# Nanobody design against LprG

The target is lipoprotein LprG from Asanoa hainanensis.

Target sequence: MQDSVKLVYAERAFTMEVRLRLDGDLVSRVTVDTDLDADAMQGTMESADGKTRMVRIGDEVFVASDPKKQNAWLRIDLDKLSATSPLRASLDVNAQWGILAGLVSIDEQAGVLYGGTVDLKKAVDAATSASEKAALQRVADFAQNPSAVPLSADLDLAGRLVRMSYTVQTTEGEVYTSLTVTAPAKLSIKAPNPRSVTEATAAHYRLL

Starting nanobody, numbered sequentially along the chain: EVQLVESGGGLVQAGGSLRLSCVASGITSNMFAMAWYRQPPGNERDWVATIFVITKNYADSVKGRFTVSRDNAKNTLYLQMNSLEPEDTATYYCWDILRDIWGQGTLVTVSS

The predicted pose of the binder on its target:
């Protein structure tokens, strides 16, 4: 599985869609284009009927913030977020598939289709950054059976990861996470107009 | 334009319960990262609870007594407050963290 992720990074740009369902109901859909050479991301975060746009360039994160002013943006300095920040983890591409480091078994189901089991503690222990570790630890703390999480993975014919999903049973219900990776059209990711930008406050950094 | 409107405040005796609502109005949006704050009379705003997608966090002073929740279909954030104490008396505000939008507040008074 680690080699399949390396092949995603070898493309230097990709689109990732992460869907989260609670008891079958879609809770969130995050779609992000990543350009590794530009160190940049753009995308949307949505639930139910709403969408919020985001852009990241280096350590600068911009989120569409004031619907009274179309294209108004909140600027967040990624380096000022705590190591355990849920926003930092959401923007960390490695955190999205860090769960794969916890695989205790995986079997080929049909050619490029794989099914397996993850031990979340193993994934937490293998995490390479504080934000990845914190994100995985939150999943492990939330899970009723963190030692045996079912996971599915699909590869393309070249062995590149194109889809992954896993199901966590929790006291609040069944949480299903699915991730799809595709190649985007050409990307030109740009920061918003500086005149449309408001700086995040201490209150933002304490909670994000 | 979007506004946040809190409701459900009022006068309650110590030991009682209240449920606050925070409704986003206008052409709304996901409530991806939301928080409750409170401002006791003559004091600064204090953090109460945060919900980030499905992850919930609470201030130590309210943990076990208050519960934050969200109904995305109604575009509504809730704060269930149980076992209320006189020190819980405050104006309660909701905050859409990423959009940086605050509500106008709803007053909660807890009598001894």
């Amino acid at each position: 599985m680690q080699d399949s992720v390396k092949l995603v990074y070898a493309e230097r740009a990709f689109t990732m869609e992460v869907r989260l369902r609670l008891d079958g109901d879609l809770v969130s859909r995050v779609t992000v284009d990543t350009d590794l050479d530009a160190d940049a991301m753009q995308g949307t975060m949505e639930s139910a009927d709403g969408k919020t746009r985001m852009v990241r360039i280096g350590d600068e994160v911009f989120v569409a913030s004031d619907p009274k002013k179309q294209n108004a943006w909140l600027r967040i300095d990624l380096d000022k977020l705590s190591a355990t920040s849920p926003l930092r983890a959401s923007l960390d591409v490695n955190a999205q598939w860090g769960i794969l480091a916890g695989l205790v078994s995986i079997d080929e189901q049909a050619g490029v289709l794989y099914g397996g089991t993850v031990d979340l503690k193993k994934a937490v222990d293998a995490a390479t950054s504080a934000s990845e570790k914190a994100a995985l630890q939150r999943v492990a703390d939330f899970a009723q059976n963190p030692s045996a999480v079912p996971l599915s993975a699909d590869l393309d014919l070249a062995g590149r990861l194109v889809r992954m999903s896993y199901t966590v049973q929790t006291t609040e219900g069944e949480v299903y996470t699915s991730l799809t990776v595709t190649a985007p059209a050409k990307l030109s990711i740009k920061a918003p107009n500086p005149r449309s930008v408001t700086e995040a406050t201490a209150a933002h950094y304490r909670l994000l | 334009e979007v506004q946040l409107v809190e409701s459900g405040g009022g006068l309650v005796q110590a030991g009682g319960s209240l449920r606050l609502s925070c409704v986003a109005s206008g052409i709304t949006s996901n409530m991806f990262a939301m928080a409750w704050y409170r401002q006791p009379p003559g004091n600064e705003r204090d953090w109460v609870a945060t919900i980030f997608v499905i992850t919930k966090n609470y201030a130590d002073s309210v943990k076990g007594r208050f519960t934050v929740s969200r109904d995305n279909a109604k575009n509504t954030l809730y704060l269930q407050m149980n076992s209320l104490e006189p020190e819980d008396t405050a104006t309660y505000y909701c905050w859409d963290i990423l959009r940086d939008i605050w509500g106008q507040g709803t007053l909660v008074t807890v009598s001894s």

All structures and binding changes here are computer predictions, not lab measurements.

## 1. Leucine in place of Trp95

In the binder's CDR3, Trp95 rests against Ala203, His204 and Leu207 of a target helix. Honestly, the leucine mutant looks like a big step backward in predicted binding. Leu95 only grazes Leu207, and the nanobody shifts. Leucine is probably too small to cover the same surface.

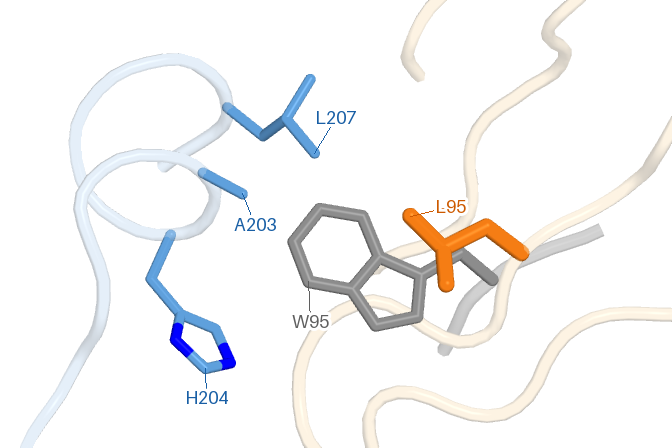
Leucine in place of Trp95 near target Ala203, His204 and Leu207, with the old side chain gray, the new one orange and target residues blue. These views use one predicted model apiece and draw its polar contacts as dashes; the text goes by what most predictions agree on, which may be fewer bonds.

## 2. Isoleucine in place of Thr55

Thr55, in CDR2, just brushes the target's Arg138. Swapping in isoleucine is predicted to make the nanobody a stronger binder. Ile55 settles against Arg138, and binder Val53 gains contact with target Ser28. The larger nonpolar side chain may suit the arginine's hydrocarbon stem. This variant becomes the best design so far.

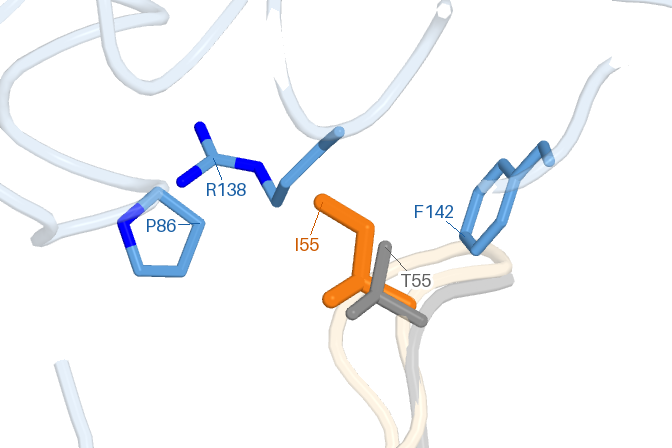
Isoleucine in place of Thr55, with target Pro86, Arg138 and Phe142.

## 3. Tyrosine in place of Phe52, asparagine in place of Ile55

In CDR2, Phe52 lies against target Pro86, Leu87 and Leu208, and Ile55 against Arg138. In silico, the variant's affinity falls far below that of the best design so far. It has no reliable placement on the target. Both mutations add polarity to nonpolar contacts, and either could be responsible.

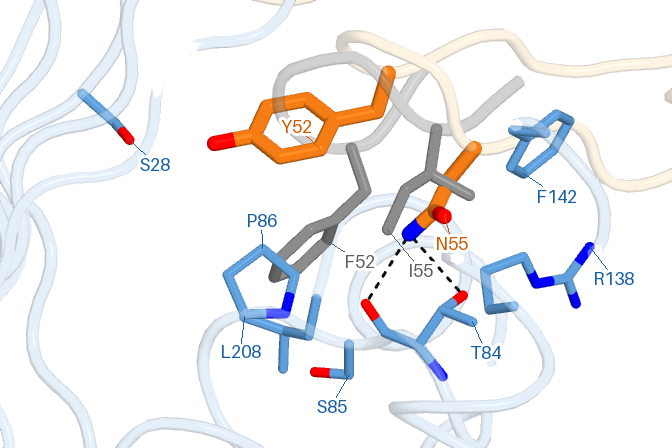
Tyrosine in place of Phe52 and asparagine in place of Ile55, with target Pro86, Arg138, Phe142 and Leu208.

## 4. Asparagine in place of Val53

Val53, in CDR2, touches Ser28 on a target strand. The asparagine mutant looks like an improvement in predicted binding. Asn53 hydrogen-bonds to Ser28, suggesting that an amide suits this hydroxyl better than valine does. Framework Asn72 also gains a bond to the target's Val27 backbone, while binder Asn30 loses one to Gly50. Asn53 is carried forward alongside Ile55.

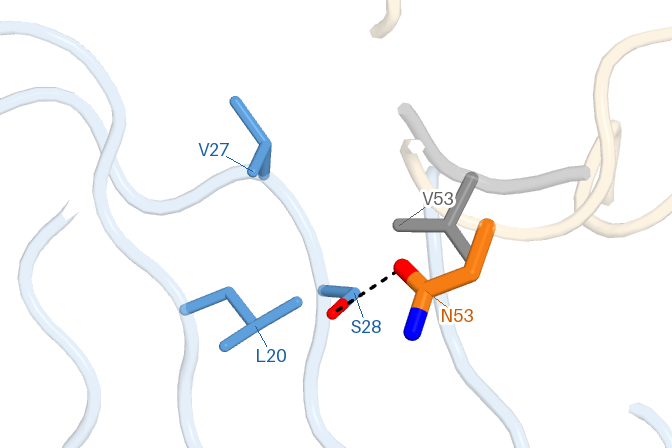
Asparagine in place of Val53, with target Leu20, Val27 and Ser28.

## 5. Tryptophan in place of both Asn53 and Leu98

Asn53 bonds to target Ser28, while Leu98 in CDR3 nestles against target Val63 and Leu208. Swapping in both tryptophans is expected to leave a much weaker binder. The docking becomes uncertain. Crowding at either site is plausible, but the pair does not show which.

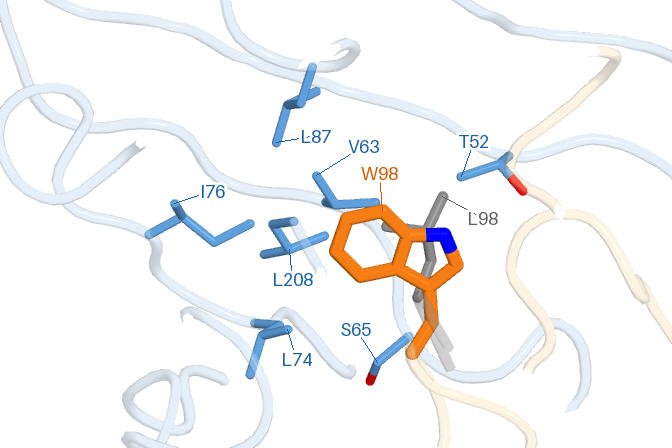
Tryptophan in place of Leu98, with target Thr52, Val63, Leu74 and Leu208.

## 6. Valine in place of Ile97, tyrosine in place of Asp100

In CDR3, Ile97 lies against target Leu207 and Leu208, and its backbone hydrogen-bonds to His204. Asp100 also touches that histidine. Computed affinity declines sharply relative to the best design so far. No dependable pose emerges. Valine may underfill its site, or tyrosine may be too bulky beside His204.

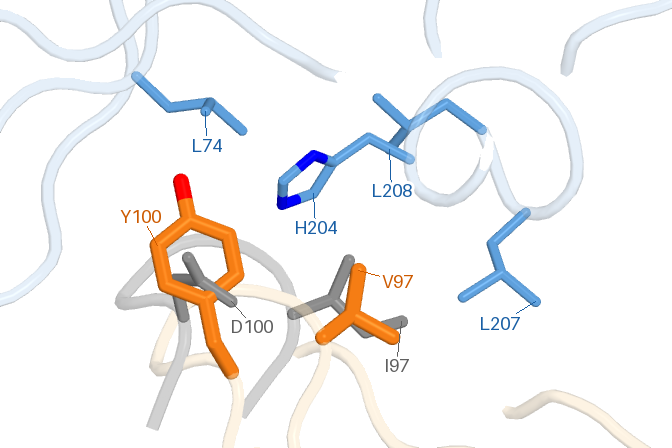
Valine in place of Ile97 and tyrosine in place of Asp100, with target His204, Leu207 and Leu208.

## 7. Glutamine in place of Ile97, valine in place of Ile101

Ile97 meets target His204, Leu207 and Leu208, whereas Ile101, also in CDR3, only skims target Pro67. Honestly, this double mutant looks like a major setback in the prediction. Its position on the target is unresolved. A polar amide may sit poorly against the leucines, though the valine could contribute too.

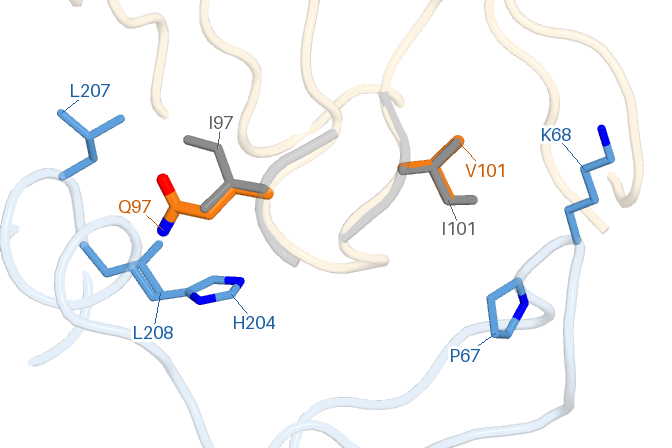
Glutamine in place of Ile97 and valine in place of Ile101, laid onto the earlier design's pose, with target Pro67, His204, Leu207 and Leu208.

## 8. Tyrosine in place of Phe52, histidine in place of Arg99

Phe52 contacts target Pro86, Leu87 and Leu208, and Arg99 in CDR3 leans on the target's loop residue Ser65. Swapping in this pair leaves the nanobody a far weaker binder in the model. No convincing complex forms. Tyrosine is a suspect because it also appears in variant 3, but neither variant isolates it.

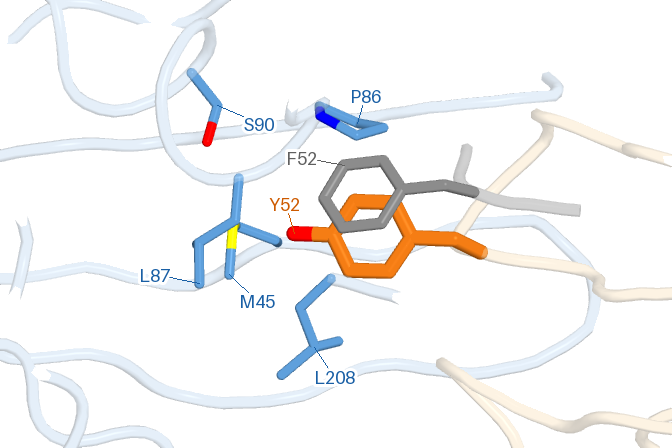
Tyrosine in place of Phe52, with target Met45, Pro86, Leu87, Ser90 and Leu208.

## 9. Serine in place of Asn30, alanine in place of Arg99

Asn30, in CDR1, hydrogen-bonds to target Met45, Ser47 and Thr52 and touches Gly50 and Lys51. Arg99 rests on target Ser65. In silico, the variant's affinity improves over the best design so far.

Ser30 forms backbone-to-backbone hydrogen bonds with target Ser47 and Ala48, while still bonding to Thr52 and touching Lys51. Ala99 hardly reaches Ser65. Binder Met31 gains contact with target Ala48, and binder Ile54 with Val27 and Phe142. The smaller serine may let CDR1 lie closer to the target loop, but the credit cannot be split between the mutations. Both are carried forward.

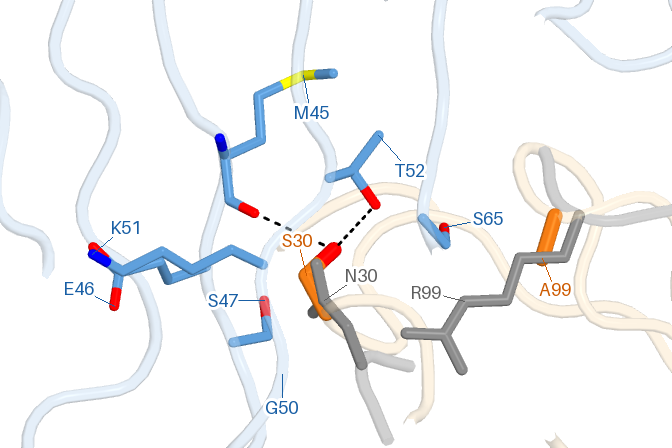
Serine in place of Asn30 and alanine in place of Arg99, with target Met45, Ser47, Lys51, Thr52 and Ser65.

## 10. Tyrosine in place of Phe52

Phe52 still sits against the target's nonpolar Pro86, Leu87 and Leu208. The single mutant looks like a large step backward in modelled binding. Tyr52 touches the same residues, but the nanobody shifts and Ser30 loses its bonds to target Ser47, Ala48 and Thr52. The hydroxyl probably fits this nonpolar patch poorly, which could also account for variants 3 and 8.

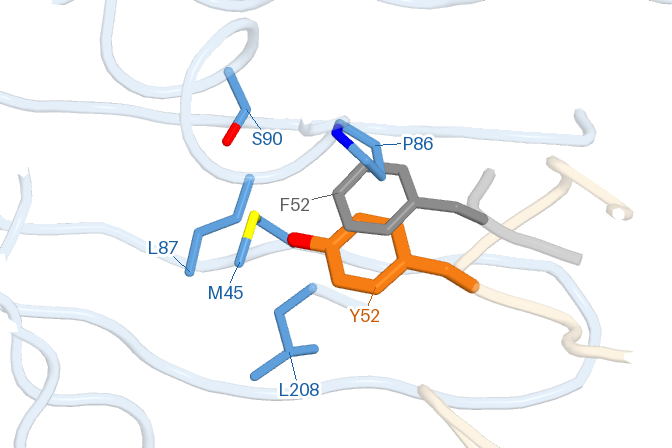
Tyrosine in place of Phe52, with target Met45, Pro86, Leu87, Ser90 and Leu208.

## 11. Tyrosine in place of Asn53

Asn53 hydrogen-bonds to Ser28 on the target strand. Swapping in tyrosine is predicted to weaken binding greatly. Tyr53 still bonds to Ser28 and adds contact with target Val30 and Met45, but the pose moves and Ser30 loses its backbone pairing. The ring seems to fit only by displacing the nanobody, a reading consistent with the tryptophan in variant 5.

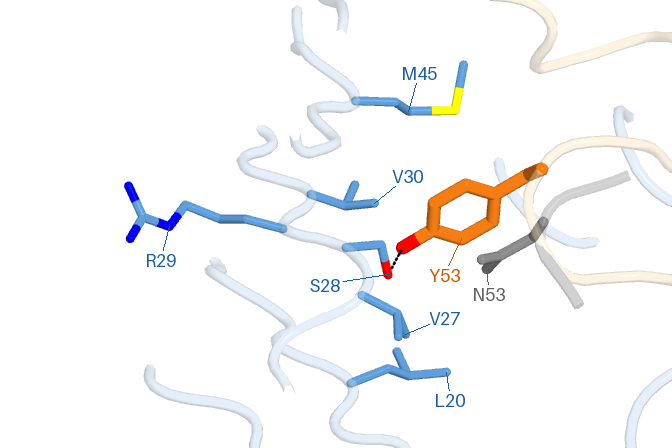
Tyrosine in place of Asn53, with target Val27, Ser28, Val30 and Met45.

## 12. Arginine in place of Ser30, valine in place of Ala35

In CDR1, Ser30 bonds to target Ser47, Ala48 and Thr52 and touches Lys51, while Ala35 grazes target Leu207. Computed affinity drops well below that of the best design so far. Val35 makes firmer contact with Leu207, but Arg30 leaves its loop for target Pro67. Binder Met31 loses contact with Ala48, and framework Asn75 loses its bond to target Asp49. Arginine may be too long for this site, though valine's share is unknown.

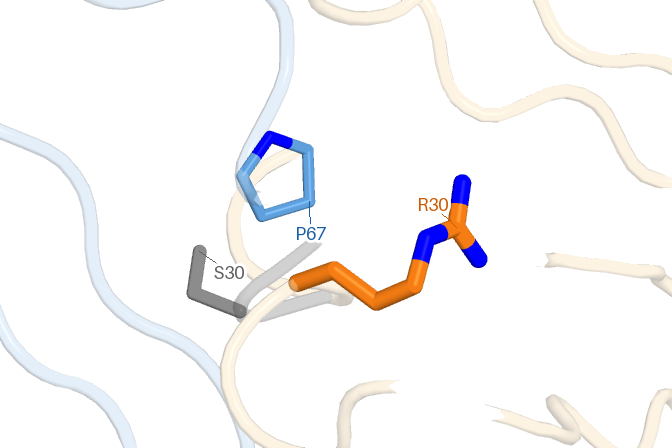
Arginine in place of Ser30 near target Pro67, with the old binder laid onto the new pose.

## 13. Proline in place of Leu98, methionine in place of Asp100

Leu98 lies against target Thr52, Val63 and Leu208, and Asp100 against His204. Honestly, the double mutant looks far worse in the prediction. It cannot be placed with any certainty. Proline shortens the side chain and constrains the CDR3 backbone, while methionine removes a charge beside the histidine. Either might matter.

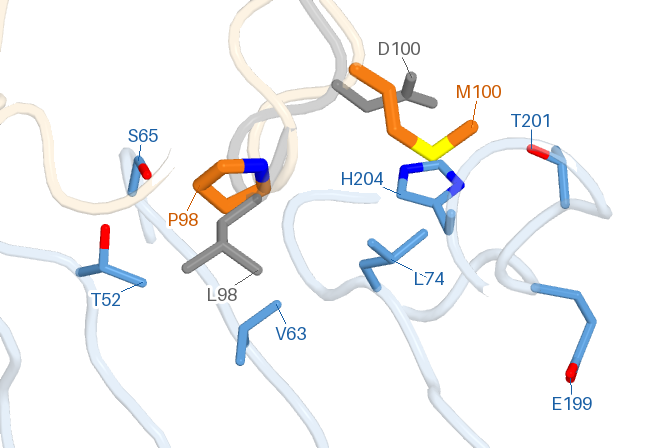
Proline in place of Leu98 and methionine in place of Asp100, laid onto the earlier design's pose, with target Thr52, Val63 and His204.

## 14. Leucine in place of Ile97

Ile97 contacts target Leu207 and Leu208 and bonds to His204 through its backbone. Swapping in leucine is expected to leave a much weaker binder. The model finds no trustworthy pose. Since these side chains are isomers, the site probably depends on isoleucine's shape as well as its hydrophobicity. That also fits the valine and glutamine results in variants 6 and 7.

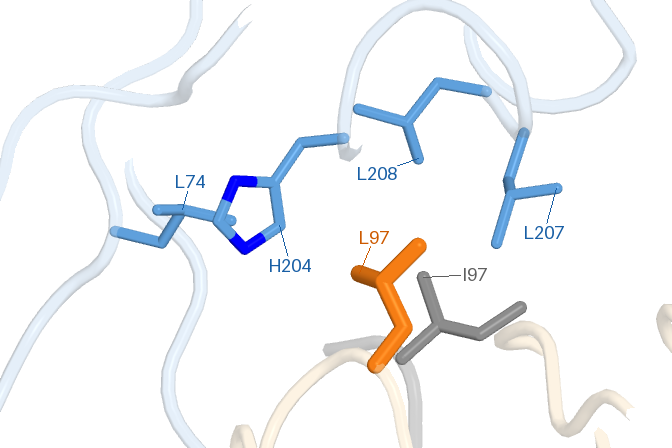
Leucine in place of Ile97, with target Leu74, His204, Leu207 and Leu208.

## 15. Leucine in place of Ile55, glutamine in place of Asp100

Ile55 rests on target Arg138, and Asp100 on His204. In silico, the variant's affinity declines steeply from the best design so far. The binding arrangement is left in doubt. Altered branching at position 55 or lost charge at position 100 could be the cause.

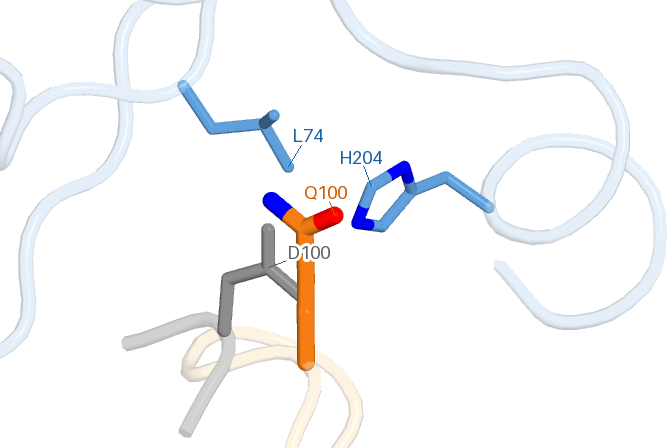
Glutamine in place of Asp100, with target Leu74 and His204.

## 16. Glycine in place of Ala33

Ala33, in CDR1, makes only glancing contact with target Leu208. The glycine mutant looks like a big step backward in predicted binding. It has no well-defined pose. So slight a contact does not explain the loss, although glycine might loosen the backbone next to binder Phe32.

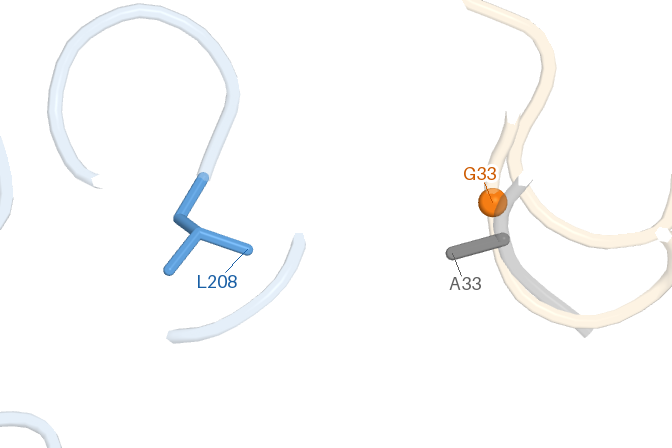
Glycine in place of Ala33, with target Leu208.

## 17. Alanine in place of Trp95

Trp95 covers Ala203, His204 and Leu207 on the target helix. Swapping in alanine leaves a far weaker binder in the model. Ala95 keeps no consistent contact with the target, the nanobody shifts, and Ser30 loses its backbone pairing. As with leucine in variant 1, the broad ring appears necessary to hold the pose.

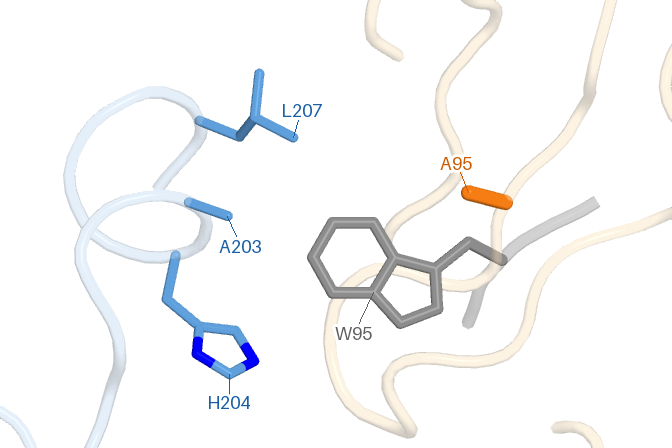
Alanine in place of Trp95, with target Ala203, His204 and Leu207.

## The final design and what the target favors

The best design overall is variant 9, which differs from the start by Ser30, Asn53, Ile55 and Ala99. Its interface is confidently modelled, and it is predicted to bind far better than the starting nanobody.

Final sequence: EVQLVESGGGLVQAGGSLRLSCVASGITSSMFAMAWYRQPPGNERDWVATIFNIIKNYADSVKGRFTVSRDNAKNTLYLQMNSLEPEDTATYYCWDILADIWGQGTLVTVSS

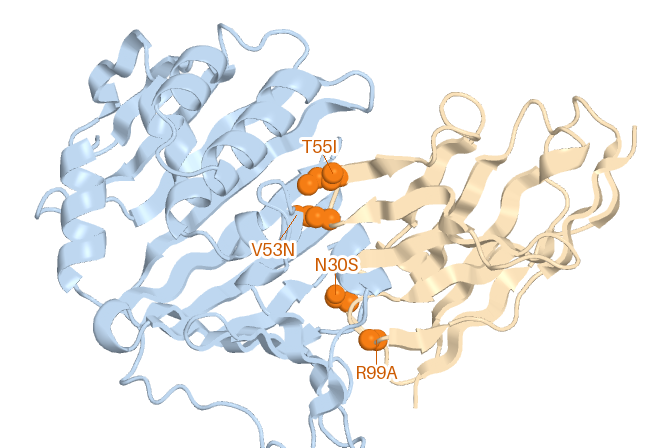
The final complex, with the target pale blue, the binder pale orange and the side chains that differ from the start as orange spheres.

Around target His204, Leu207 and Leu208, the predictions favor closely fitted hydrophobic side chains: the large ring of Trp95, isoleucine specifically at 97, and an unsubstituted phenyl ring at 52, which also meets Pro86 and Leu87. Binder Leu98 and Asp100 are sensible to keep, though they were only changed in pairs.

Along the target's strands and the loop from Ser47 to Lys51, the predictions favor compact polar residues: Asn53 facing Ser28, and Ser30, gained together with Ala99, pairing with the loop backbone. Isoleucine is preferred to threonine at 55, against target Arg138.

Other contacts go untested. Binder Phe32 lies against target Val30 and Met45, Ile54 against Leu20, Val27, Phe142 and Val175, and Lys56 forms a salt bridge with Glu172. Framework Tyr37 and Trp47 meet target Leu207, while framework Arg70, Asn72 and Asn75 bond to the Ser47 loop.

The predictions disfavor a smaller residue at binder position 95, a hydroxyl at 52, an aromatic ring at 53, leucine at 97, glycine at 33 and, less certainly, arginine at 30. New contacts do not appear to compensate when they pull CDR1 away from the target loop.